The starting design was an antibody Fv that sat against the chi subunit of gammaproteobacterial DNA polymerase III, with its light chain spanning helices and strands of the target.

Target sequence: MTRVDFYILADADPGQRDHYTCRLVEKAWRRGLRIFIHCADEADAAQLDERLWTFRDRAFLPHERSPGSDDTAVVLGSGDQPPATFDLLVNRAPEPPLFFSQFERVAEVVNQDPAVRDPGRRRFAFYRDRGYSLHHHRIEEAAA

Starting design: VH: QVQLQESGAEVMKPGASVKISCKATGYTFTSHAMEWVKQRPGHGLEWIGEIDPGNGETYYNEKFKGKATFTADTSSNTAYMQLSSLTSEDSAVYYCARDPQLDGYWGQGTTLTVSS VL: DIELTQSPATLSVTPGDSVSLSCRASQSIFWFLHWYQQKSHESPRLLIKYAADLQSGIPSRFSGSGSGTDFTLSINSVETEDFGMYFCQQMAEKPFTFGGGTKLEIK

All structures and binding outcomes here were computed predictions, and none was measured. Binder residues carry HC (heavy chain) or LC (light chain), and unprefixed residues belong to the target. Numbering is sequential along each chain.

In CDR-L1, LC F30, LC W31 and LC F32 gathered around I8, while LC Q27 and LC S28 hydrogen-bonded to R138. In CDR-L2, LC Y50 lay against F124 and R128, and LC D53 formed a salt bridge with R128. In CDR-L3, LC M91 and LC A92 made backbone hydrogen bonds with H136, and LC E93 paired with R138. Each variant was built on and compared with the best design so far, called the reference.

Modeling suggested that, with HC P100R and HC L102G, the binder gained affinity. In CDR-H3, the leucine had only grazed R128, and neither new residue held a lasting contact. Between them, however, HC Q101 gained a hydrogen bond to the backbone of L134. A more flexible loop may have allowed this, though neither change could be credited alone. Both entered the reference.

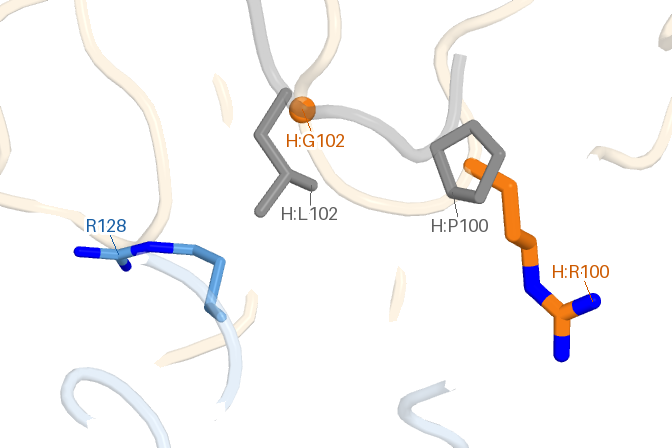
HC P100R and HC L102G with R128, showing old side chains in gray, new ones in orange and target residues in blue. These views use one predicted model apiece and draw its polar contacts as dashes; the description keeps to bonds found in a majority of the models.

For LC Y50E with LC A92Q, the predicted verdict was strongly unfavorable. The tyrosine had rested on F124 and R128, with a backbone hydrogen bond to R121. The binder now sat differently: LC E50 formed a salt bridge with K27, and LC Q92 made a backbone hydrogen bond with R3. Losing the ring may have unseated the original arrangement. Neither change was kept.

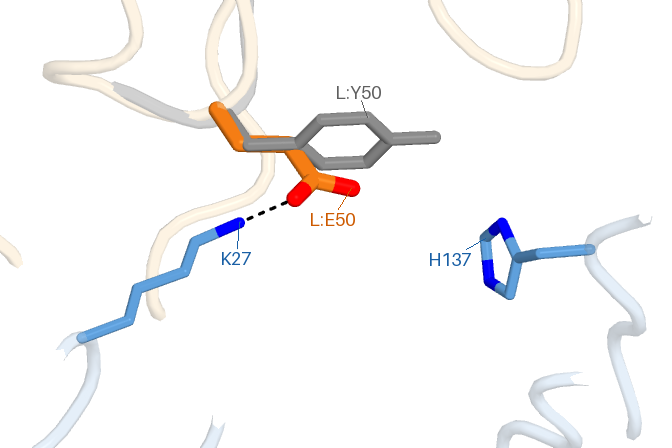
LC Y50E with K27 and H137, the old binder superimposed on the new pose.

With LC F30H and LC A92D, predicted binding suffered. The aspartate gained hydrogen bonds to H136 and a salt bridge with R138, residues that alanine only brushed in the reference. But the histidine lacked phenylalanine's contact with Q112, and LC Q27 lost its hydrogen bond to R138. These losses, or a more polar ring beside I8, may have outweighed the gains. The reference stood.

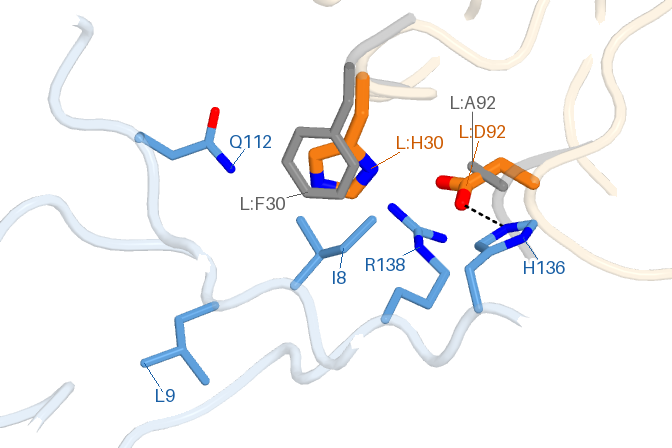
LC F30H and LC A92D with I8, L9, Q112, H136 and R138.

LC S28H plus LC A92R was computed to be highly unfavorable. The serine had made a backbone hydrogen bond with R138, but the variant could not be placed reliably, so its contacts were unknown. Repulsion between the new arginine and R138 was one possible cause. The pair was dropped.

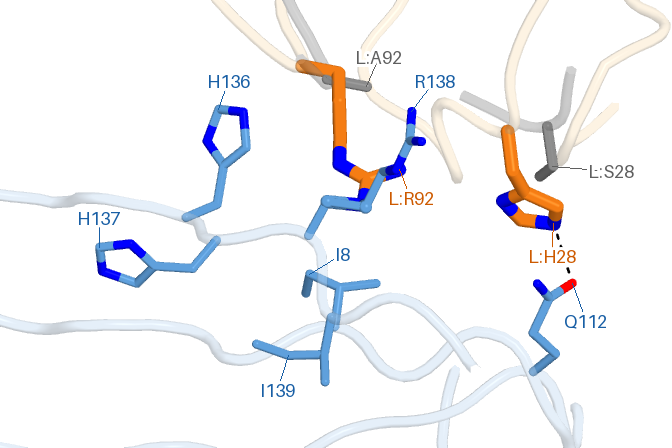
LC S28H and LC A92R with I8, Q112, H136, H137, R138 and I139.

Modeling indicated that LC M91D with LC A92V cost the binder much of its affinity. The methionine had formed a backbone hydrogen bond with H136, and no dependable arrangement emerged after the changes. Replacing a hydrophobic side chain with a charged one may have disturbed CDR-L3, although valine's part could not be separated. The reference was retained.

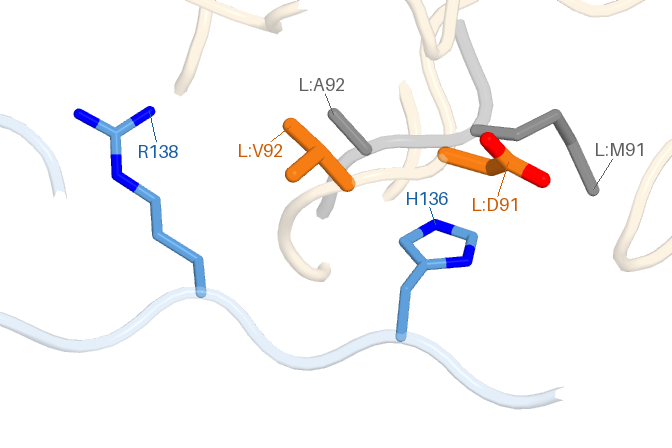
LC M91D and LC A92V with H136 and R138.

For LC A92P alone, the modeled verdict was very unfavorable. Alanine had lightly touched H136 and R138, whereas the proline variant had no well-defined placement. Proline restricts the backbone and lacks an amide hydrogen, which probably suited this loop poorly where it met the target's strand. It was not carried forward.

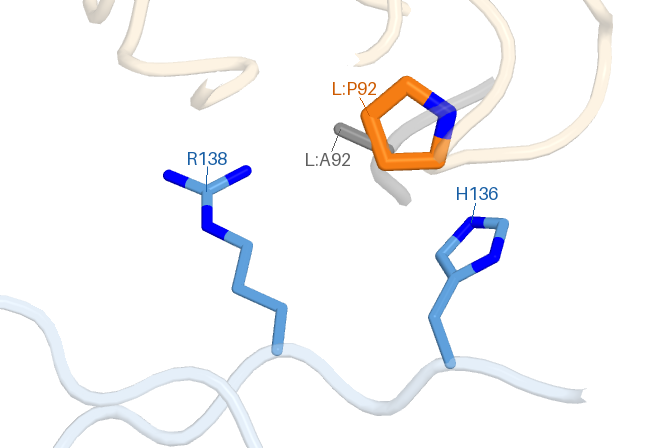
LC A92P with H136 and R138.

With HC Q101T and LC E93N, expected binding weakened. The shorter threonine lost glutamine's hydrogen bond to the L134 backbone and merely skimmed R128. The neutral asparagine removed a like-charge approach to E140, but also gave up the salt bridge with R138. Either lost bond could have accounted for the result, and the reference stayed.

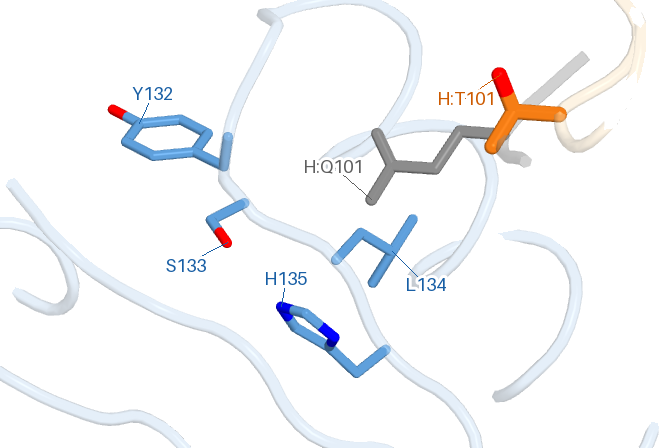
HC Q101T with Y132, S133, L134 and H135.

LC A92I was predicted to be favorable. Where alanine had made only glancing contact, isoleucine packed against R138 and held a backbone hydrogen bond with H136. CDR-L1 adjusted too: LC F30 left R138 and gained V110, N111 and R117, while LC S28 lost its bond to R138 and LC W31 its contact with I8. The branched side chain plausibly steadied the loop and filled space along the arginine's aliphatic stem. This variant became the reference.

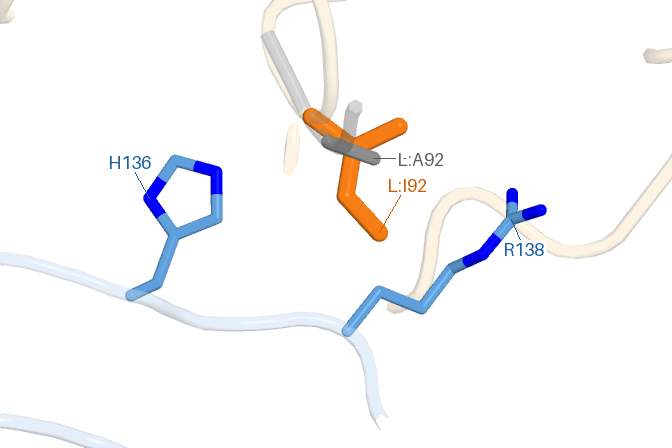
LC A92I with H136 and R138.

Modeling suggested that, upon LC Y50R, the binder lost a great deal of affinity. Tyrosine had lain across F124 and R128, and with arginine the binder's position became uncertain. The change removed an aromatic surface and brought positive charge toward R121 and R128, both likely liabilities. The tyrosine stayed.

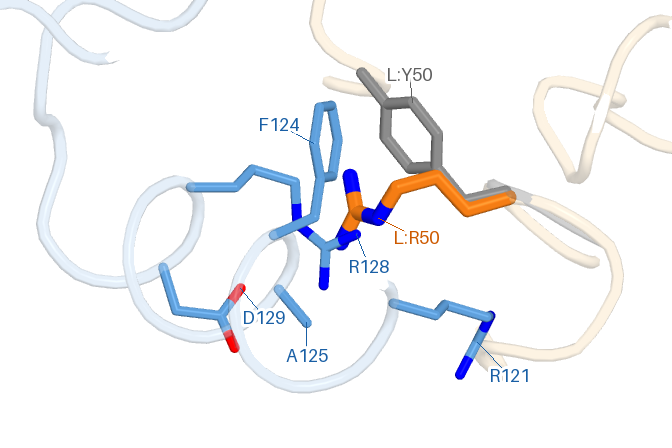
LC Y50R with R121, F124, A125, R128 and D129, the variant superimposed on the earlier design's pose.

Looking at LC I92L, the computed verdict was unfavorable. Leucine kept the H136 bond and R138 packing and also reached I8, while LC D53 added packing against R128. However, LC F30 lost V110, and the framework residue LC S67 lost its hydrogen bond and packing with R117. Moving the side chain's branch point seemed to alter the fit further away. Isoleucine was retained.

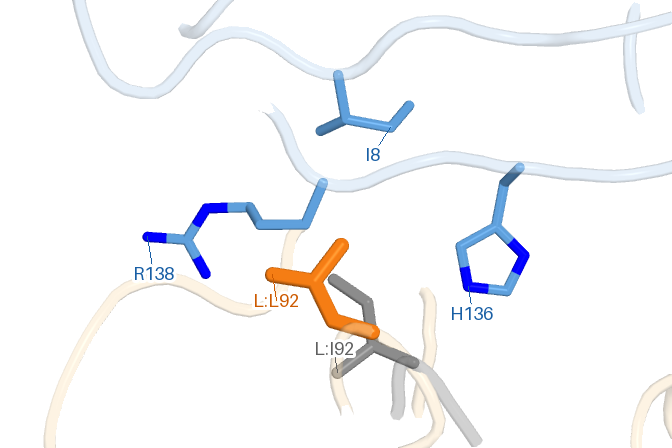
LC I92L with I8, H136 and R138.

With LC A51T and LC E93D, predicted binding improved. Neither residue at LC 51 engaged the target consistently, and aspartate kept glutamate's salt bridge with R138, so the contacts did not explain the gain. A shorter acid might pay less for being held still, or threonine might support CDR-L2. Both changes joined the reference.

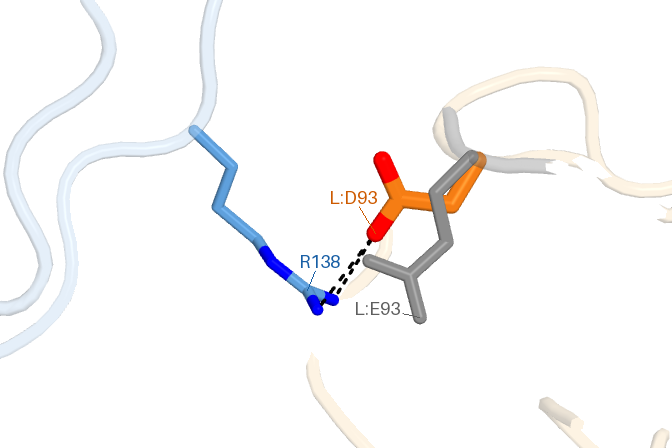
LC E93D with R138.

LC F30V plus LC K49Q was modeled as unfavorable. Valine still touched I8 and R117 but lost phenylalanine's reach to V110, N111 and Q112, although LC W31 picked up V110. In the framework, glutamine removed a positive charge near R128 and settled against that residue. The missing ring therefore seemed the likelier cause, but neither change was tried alone, and neither was kept.

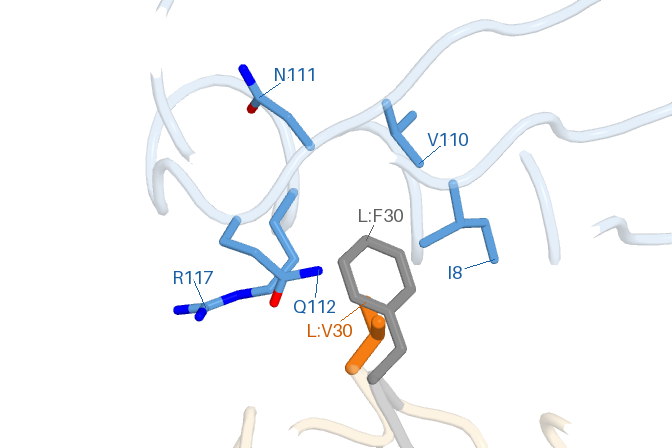
LC F30V with I8, V110, N111, Q112 and R117.

Modeling indicated that HC Q101G sharply reduced affinity. Glycine had no side chain to maintain the hydrogen bond to the L134 backbone, and LC D53 also lost its salt bridge with R128. Next to HC G102, another glycine may have left the loop too loose. The reference kept its glutamine.

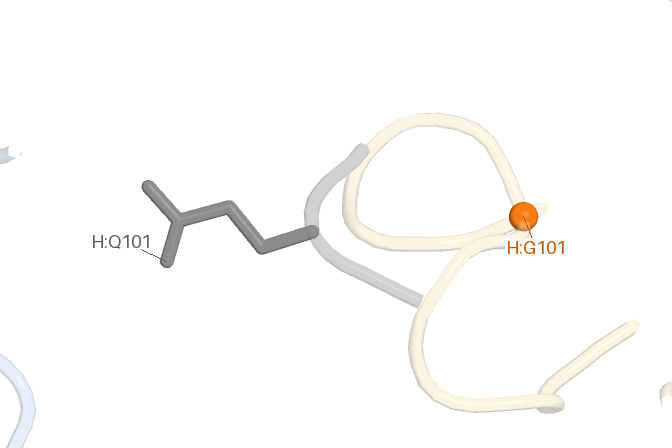
HC Q101G, the old binder superimposed on the new pose, with no target residue near enough to draw.

For HC D103S, the predicted verdict was strongly unfavorable. Neither aspartate nor serine made a persistent contact with the target, so the interface offered no direct explanation. The aspartate may have helped shape CDR-H3 from within the antibody. The change was discarded.

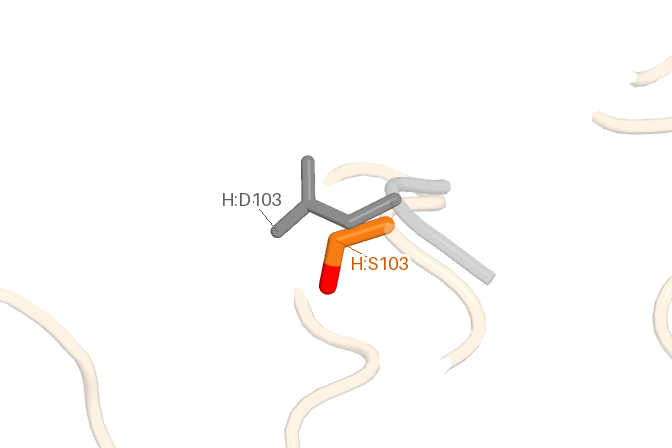
HC D103S, with no target residue near enough to draw.

With LC I92H, computed binding suffered badly. Histidine preserved the H136 backbone bond and R138 packing and added contact with I8, so the contacts alone did not account for the drop. A flat, polar ring may have fitted this spot less well than a branched hydrocarbon. The reference was unchanged.

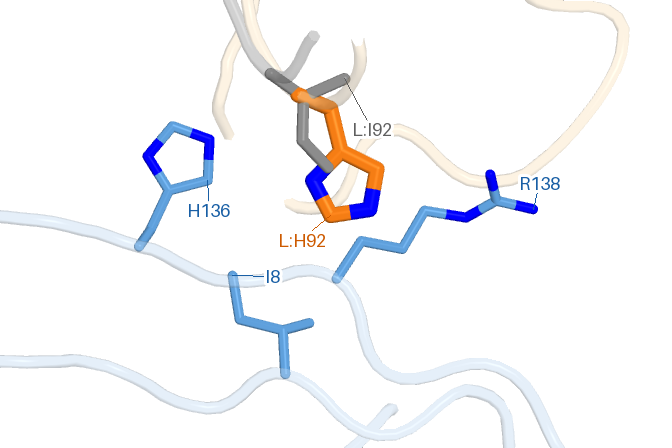
LC I92H with I8, H136 and R138.

The best design overall combined HC P100R, HC L102G, LC A51T, LC A92I and LC E93D. It was predicted to bind far better than the starting design, and its interface was modeled with confidence.

Final design: VH: QVQLQESGAEVMKPGASVKISCKATGYTFTSHAMEWVKQRPGHGLEWIGEIDPGNGETYYNEKFKGKATFTADTSSNTAYMQLSSLTSEDSAVYYCARDRQGDGYWGQGTTLTVSS VL: DIELTQSPATLSVTPGDSVSLSCRASQSIFWFLHWYQQKSHESPRLLIKYTADLQSGIPSRFSGSGSGTDFTLSINSVETEDFGMYFCQQMIDKPFTFGGGTKLEIK

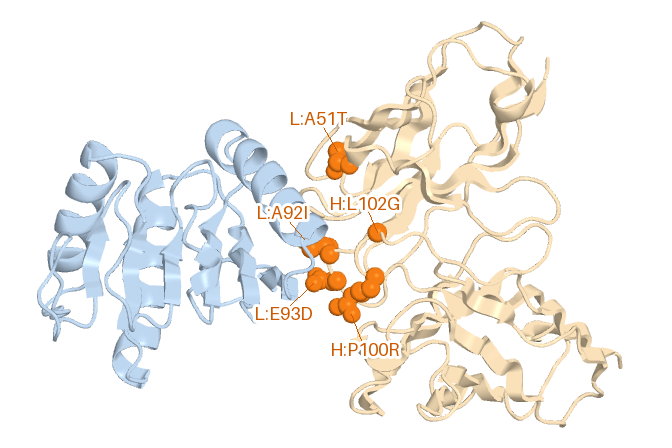
The whole final complex, with the target in pale blue, the binder in pale orange and side chains that differ from the start as orange spheres.

Against this target, the predictions favored an aromatic light-chain surface bordered by polar partners for the arginines. LC F30 covered I8 and the stretch from V110 to Q112, and LC Y50 lay on F124 and R128. LC W31 and LC F32 also packed against F124, though neither was varied. Around them, LC D53 paired with R121 and R128, LC D93 paired with R138, and LC Q27 and LC S67 hydrogen-bonded to R138 and R117, respectively.

Along the target's strand, the predictions favored backbone hydrogen bonds from LC M91 and LC I92 to H136, with isoleucine the best residue tried at LC 92. In CDR-H3, they favored glutamine at HC 101 to reach the L134 backbone, and aspartate at HC 103 despite its lack of steady contact.

Single changes argued against proline, histidine and, less strongly, leucine at LC 92, as well as arginine at LC 50, glycine at HC 101 and serine at HC 103. With less certainty, paired changes argued against a small or polar residue at LC 30, an acid at LC 50 or LC 91, and removing the negative charge at LC 93.